Interface edits in a minibinder against Entotheonella phosphohistidine phosphatase

The starting design is a 76-residue minibinder that rests its third and fourth helices against the target, a phosphohistidine phosphatase from Entotheonella (possibly one domain of it).

Target sequence: MELFLMRHGIAAKPQFYDSDRQRPLTDQGAQQHDRVIRILAPLIEPLDHLLTSPYTRARQTAEITAAALSCANPVEETDCLADDCSVDTVLHLLQQYPPSAHVLCVGHEPHMSHLSAVFLDGKGRSVISFQPGSVVSLAFRGHPQAGQGALRFFLQPAEVLLLAGQ

Starting design: MSEELEKMNAEELIEEIVKRFEEFLEEMRRKGKNPGLYASKFFLPILMKLLIEKAERGELTIENFIEIVRRMSALL

Modelled complex:
């Protein structure tokens, strides 16, 4: 499986929203994500499945991604990518997709860092910290398993823009 | 990374990076180490610093970066 883990883009400040789940991307955060994902497209496309946390900021990030990339299926919401979802629950979710699939997941910190650490070293000790809109690419010979991920790339939005001369 | 890599043009750099990555992975397998884990800790961060510095100087394109990622991925 080709697995991409993405942290949602730059979100609005918490003090303006009664529900954290409804807190959206900023306009600037949405525009930055659109620029970044169009640059990354050759490293990610084609996608088979795009999964997202149901939180507004994650859903918006996923919808911008789906508009910029070739994806075979519509965006799918799952509570498994919300905060506090266990690694075992995510592993079980990913087993429902073909082992050859290209899957992108939009979620939150510290969940994305923790998943990345478990896939890379099996012990959950990550050296990877996700900025808003960061993406990690992990290759597996089959379905994702602890300690069996091969890192292809990890990119923050500032690095993507720099590589593109922007 | 060596100062030698900093002096290479993009075509020379891509070939040398791919060669060094292959040698790195072979050495990790010979030592009984997880190659993907060790590459993420000890190879990719250093490589990313070099590639970003070259891009800042206009010496690396996004197409060069994409080719490096694709060729390194084929060795995993």
């Amino acid at each position: 499986m080709e697995l991409f883990l993405m942290r949602h883009g730059i979100a609005a400040k918490p003090q303006f929203y009664d529900s954290d789940r409804q807190r959206p991307l900023t306009d600037q955060g949405a525009q930055q994500h659109d620029r970044v994902i169009r640059i990354l497209a050759p490293l990610i496309e084609p996608l088979d499945h795009l999964l997202t946390s149901p939180y507004t900021r994650a859903r918006q990030t996923a919808e911008i991604t789906a508009a910029a990339l070739s994806c075979a299926n519509p965006v799918e919401e799952t509570d498994c990518l919300a905060d506090d979802c266990s690694v075992d629950t995510v592993l079980h979710l990913l087993q429902q997709y073909p082992p050859s699939a290209h899957v992108l997941c939009v979620g939150h910190e510290p969940h994305m860092s923790h998943l990345s650490a478990v896939f890379l070293d099996g012990k959950g000790r990550s050296v990877i910290s996700f900025q808003p809109g960061s993406v990690v690419s992990l290759a597996f010979r089959g379905h994702p398993q602890a300690g069996q991920g091969a890192l292809r790339f990890f990119l923050q939005p500032a690095e993507v823009l720099l590589l593109a001369g922007q | 990374m060596s100062e030698e890599l900093e002096k290479m043009n993009a075509e020379e750099l891509i070939e040398e990076i791919v060669k060094r990555f292959e040698e790195f992975l072979e050495e990790m397998r010979r030592k009984g180490k997880n190659p993907g884990l060790y590459a993420s800790k000890f190879f990719l961060p250093i490589l990313m610093k070099l590639l970003i510095e070259k891009a800042e100087r206009g010496e690396l394109t996004i197409e060069n970066f994409i080719e490096i990622v694709r060729r390194m991925s084929a060795l995993l």

Binder helix 3 runs from target D121 and L151 to E159, L162 and L163. Helix 4 covers a hydrophobic patch formed by target I39, P42, L43, L155 and L163, and reaches target R152. All structures and binding outcomes here are predicted, and none is measured.

(1) The first variant, M48->D, replaces a helix 3 methionine that grazes target L155. Predicted affinity is far lower than for the starting design, which remains the running best. The aspartate lies close to target E159 and the binder shifts, losing contacts that include its L44 with target L151 and its F65 with target L43. Repulsion between the two negative charges is the likely cause.

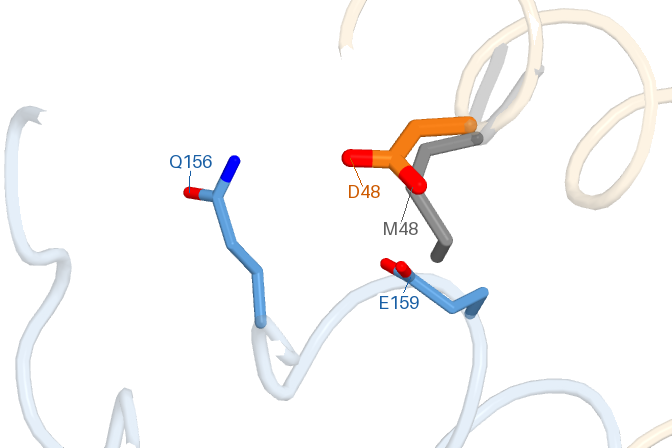
M48->D near target Q156 and E159, with the earlier binder overlaid on the new pose, the old side chain gray, the new one orange and target residues blue. These views use one predicted model apiece and draw its polar contacts as dashes; the discussion ignores those that don't recur across predictions.

(2) In S40->K + F65->M + L76->V, the original serine lies against target L151, the phenylalanine against L43, L155 and L163, and the terminal leucine just reaches A150, L151 and R152. The predicted effect is strongly negative. No reliable pose emerges, so contacts cannot explain the result, although removing an aromatic ring from the hydrophobic patch may contribute.

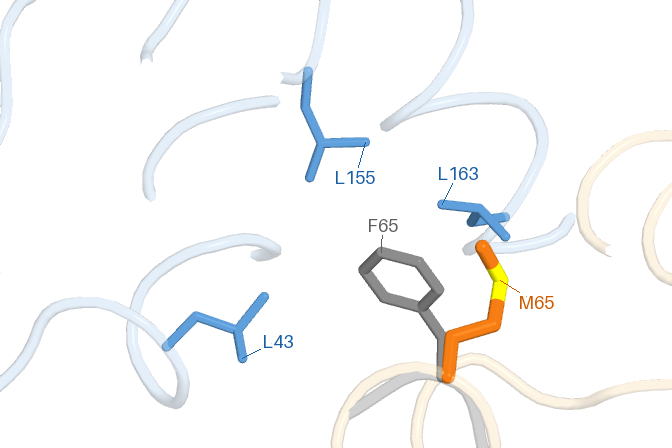
F65->M, superimposed on the earlier pose, with target L43, L155 and L163.

(3) I52->Y + A55->Q + L60->K alters three residues around target L163. I52 and A55 press on it from helix 3, with I52 also meeting target E159, while loop residue L60 brushes it. This variant is expected to be a much weaker binder. It cannot be placed with confidence; larger, more polar side chains may fit poorly around the leucine, but no single edit can be blamed.

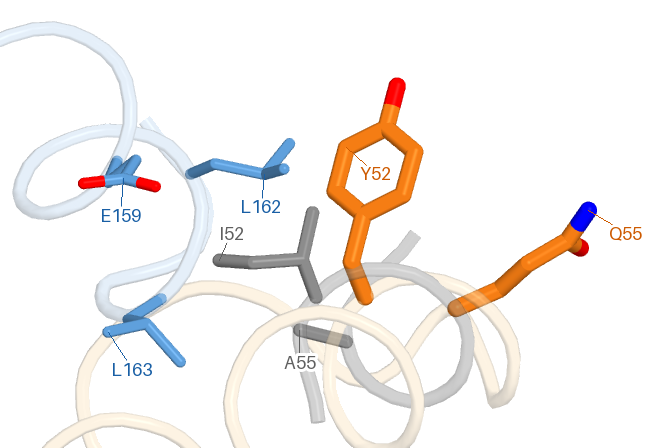
I52->Y + A55->Q, superimposed on the earlier pose, with target E159, L162 and L163.

(4) L37->F + S73->W replaces a helix 3 leucine touching target D121 and a helix 4 serine hydrogen-bonded to target R152. Predicted affinity is lower. F37 only skims target L120 and G147, and W73 stays against R152 without the hydrogen bond. Either loss could account for the drop.

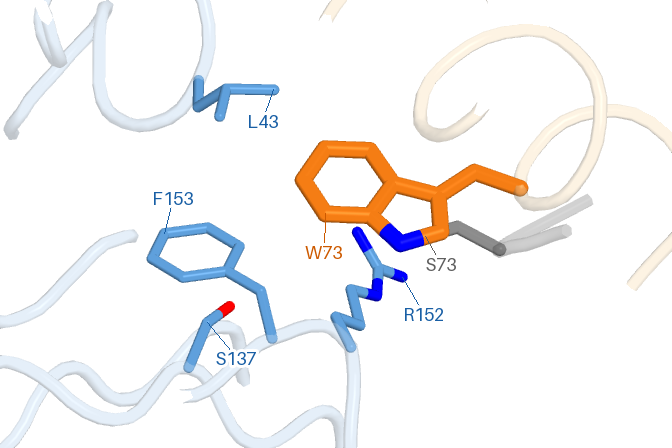
S73->W with target L43, S137, R152 and F153.

(5) I66->F changes a helix 4 residue that sits on target P42 and L43. The predicted effect is positive, and the variant becomes the running best. F66 meets the same two residues, while binder R70 loses its hydrogen bond to the backbone of target P42. The broad ring probably covers the proline and leucine more fully than isoleucine does.

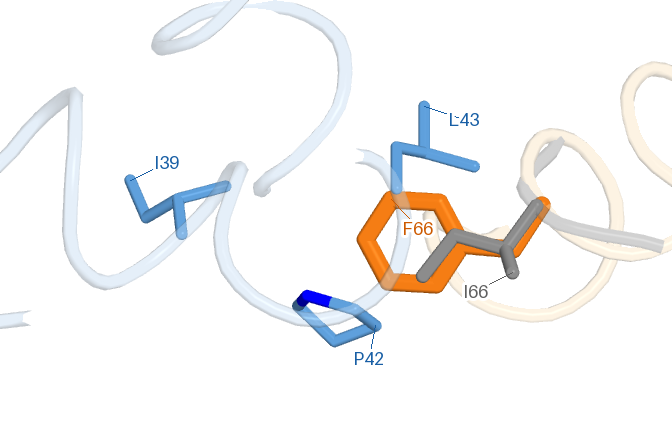
I66->F with target I39, P42 and L43.

(6) L44->E + F66->I + R70->M replaces a helix 3 leucine on target L151, the ring on target P42 and L43, and a helix 4 arginine now only grazing P42. Against the running best, predicted affinity is far lower. E44 has no stable partner, and I66 and M70 both settle on target L43. New contacts elsewhere do not compensate, plausibly because a charge replaces the hydrophobic cover of L151 while the favorable ring is also removed.

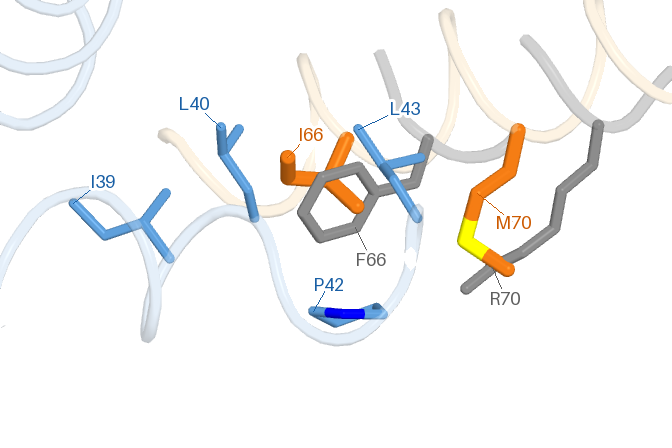
F66->I + R70->M with target I39, L40, P42 and L43.

(7) The next variant is F21->Y + N34->S + L37->I. Beforehand, F21 in helix 2 has no lasting target contact, loop residue N34 hydrogen-bonds to the backbone of target G147, and L37 touches target D121. The variant is expected to be a stronger binder, and all three edits carry forward. S34 bonds to the backbone of target L120, I37 nestles against target L120, D121 and V127, and Y21 just reaches target L151. A closer fit around L120 may explain the gain, though the edits are not separated.

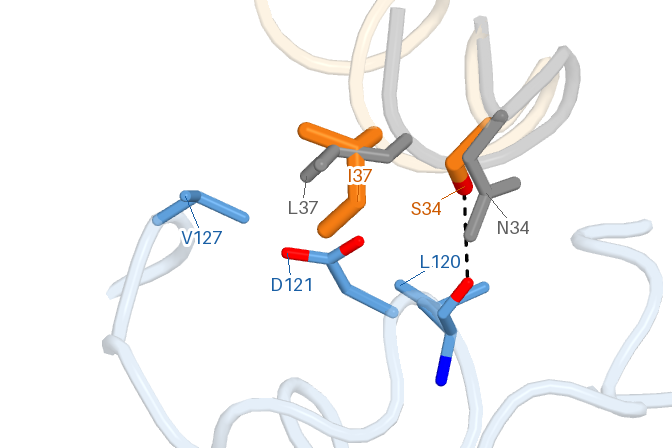
N34->S + L37->I with target L120, D121 and V127, the earlier binder overlaid on the new pose.

(8) S34->N + I37->K changes the serine bonded to target L120 and the isoleucine against target L120, D121 and V127. Here the predicted effect is negative. N34 returns to the backbone of target G147, and K37 forms a salt bridge with D121 but gives up L120 and V127. The charge pair apparently does not repay the lost hydrophobic packing and relocated hydrogen bond.

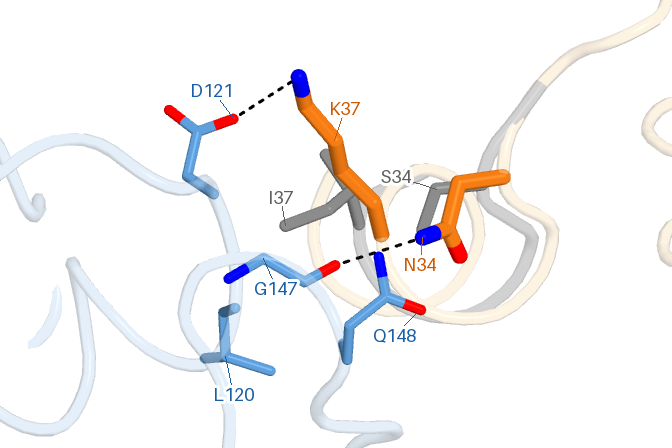
S34->N + I37->K with target L120, D121, G147 and Q148, the earlier binder overlaid on the new pose.

(9) V69->I enlarges a helix 4 residue in contact with target L43 and F153. Predicted affinity is essentially unchanged, and the running best keeps valine. Isoleucine has the same partners, suggesting that the site accepts an extra carbon without benefiting from it.

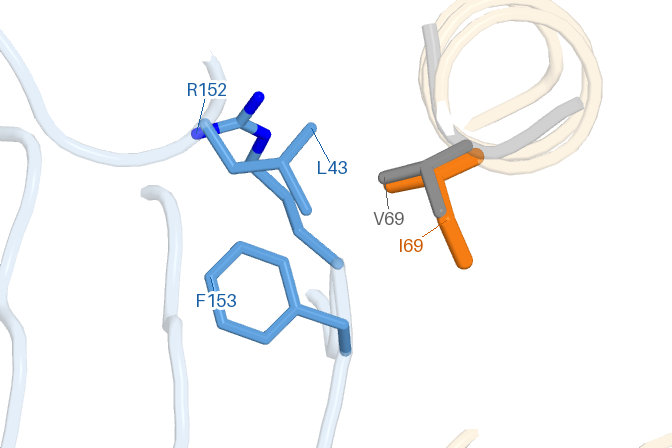
V69->I with target L43, R152 and F153.

(10) S40->A + M48->T acts on helix 3, where the serine now touches target I128 and the methionine spans target L155, E159 and L163. Predicted affinity is higher, making this the running best. A40 lightly brushes target V127, I128 and L151, and T48 retains only E159, so the contacts do not explain the gain. Alanine's preference for helices and its nonpolar surroundings may help, but either edit could be responsible.

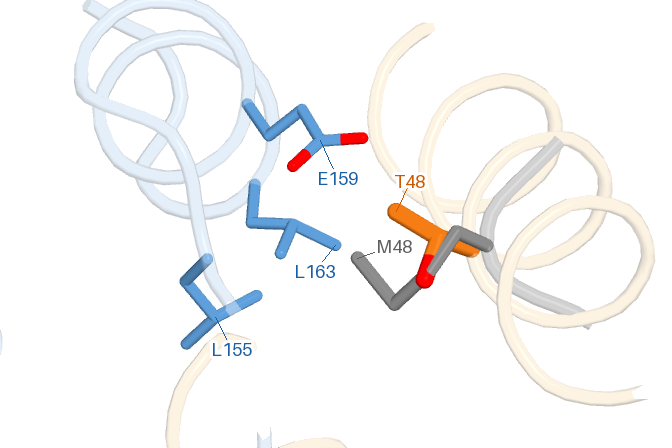
M48->T with target L155, E159 and L163.

(11) In A55->S + I62->V, the alanine starts out on target L163, and the helix 4 isoleucine on target I39, L163 and A164. A much weaker binder is expected. S55 hydrogen-bonds to the backbone of L163, while the shorter V62 reaches only A164. The loss of nonpolar cover over I39 and L163 probably outweighs the new bond.

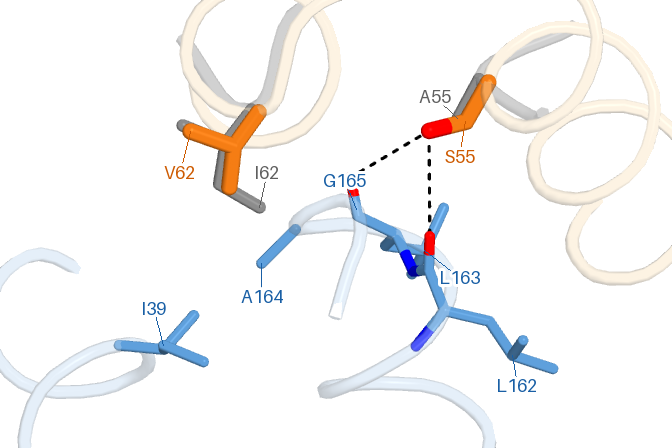
A55->S + I62->V with target I39, L162, L163, A164 and G165.

(12) F66->E puts an acid in place of the ring on target P42 and L43. The predicted effect is negative. Glutamate still touches both, but binder V69 loses target F153. A charged group is likely a poorer match for this nonpolar surface, where it would have to shed some of its water.

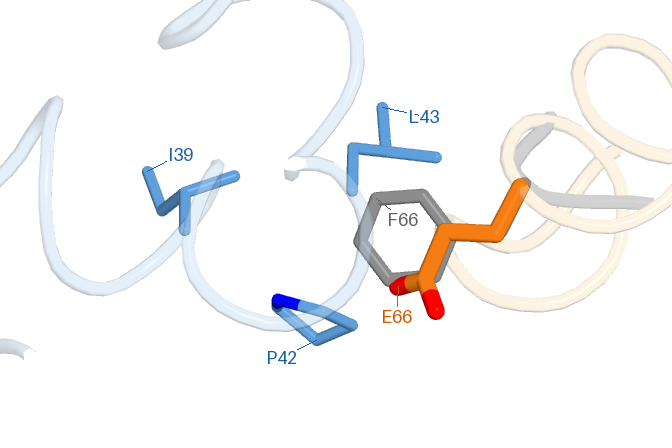
F66->E with target I39, P42 and L43.

(13) Y21->M + F65->V + S73->Q replaces a tyrosine grazing target L151, a phenylalanine on target L155 and L163, and a serine against target R152. Predicted affinity is far lower, and there is no dependable pose to inspect. Variant 2 also removes F65 and behaves this way, which suggests that the ring matters, although both variants carry other edits.

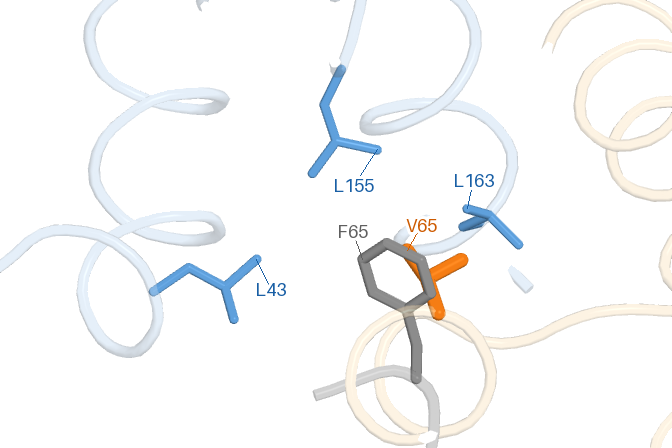
F65->V, superimposed on the earlier pose, with target L43, L155 and L163.

(14) A55->F exchanges the methyl group resting on target L163 for an aromatic side chain. The predicted effect is strongly negative. F55 still meets L163 and binder L76 gains target L151, but binder I62 comes away from target I39 and A164. The ring seems too bulky for this closely fitted spot and may prop the neighboring interface open.

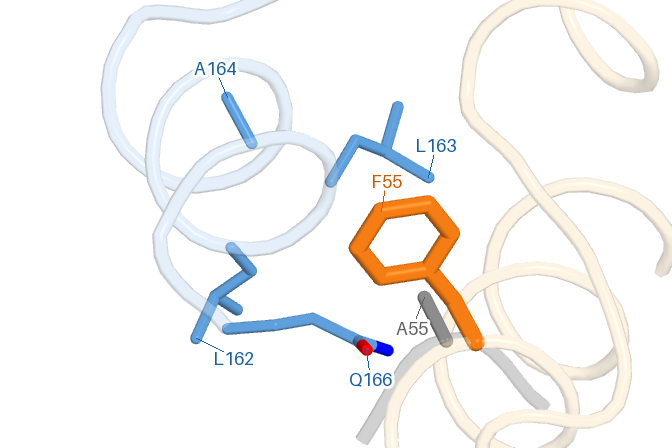
A55->F with target L162, L163, A164 and Q166.

(15) Y21->F + I37->K + A40->S changes the isoleucine on target L120, D121 and V127, along with two residues that lightly touch target L151, A40 also brushing target V127 and I128. This variant is expected to be a far weaker binder. F21 has no steady partner, S40 lies against L151, and K37 keeps only D121, without a salt bridge. As in variant 8, lost hydrophobic packing at position 37 is a plausible contributor.

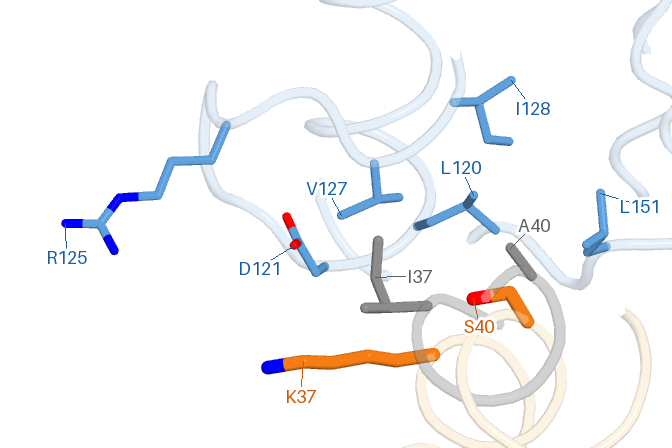
I37->K + A40->S with target L120, D121, R125, V127, I128 and L151.

The best design overall is variant 10, which carries F21->Y + N34->S + L37->I + S40->A + M48->T + I66->F. Its predicted affinity is far higher than that of the starting design, and its interface is modelled with confidence.

Final design: MSEELEKMNAEELIEEIVKRYEEFLEEMRRKGKSPGIYAAKFFLPILTKLLIEKAERGELTIENFFEIVRRMSALL

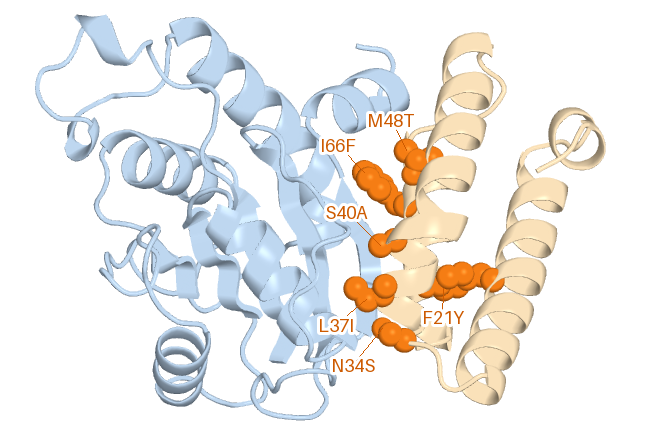
The final complex, with the target pale blue, the binder pale orange and side chains that differ from the start as orange spheres.

The predictions favor a mostly hydrophobic binder face with carefully sized side chains. Binder I52, A55, I62 and F65 surround target L163, with a small nonpolar residue preferred at 55 and probably an aromatic one at 65. Over target P42 and L43, phenylalanine at binder position 66 is favored over isoleucine or glutamate, while position 69 accepts valine or isoleucine. Binder L44 covers target L151, and binder S73 and L76 rest on target R152.

On the evidence of grouped edits, the predictions also favor binder S34 bonded to the backbone of target L120, a branched hydrophobic residue at 37, and A40 together with T48. They disfavor an acid at binder position 48 beside target E159, bulk at 55, and polar or charged replacements for hydrophobic contacts, even where these bring a new hydrogen bond or salt bridge.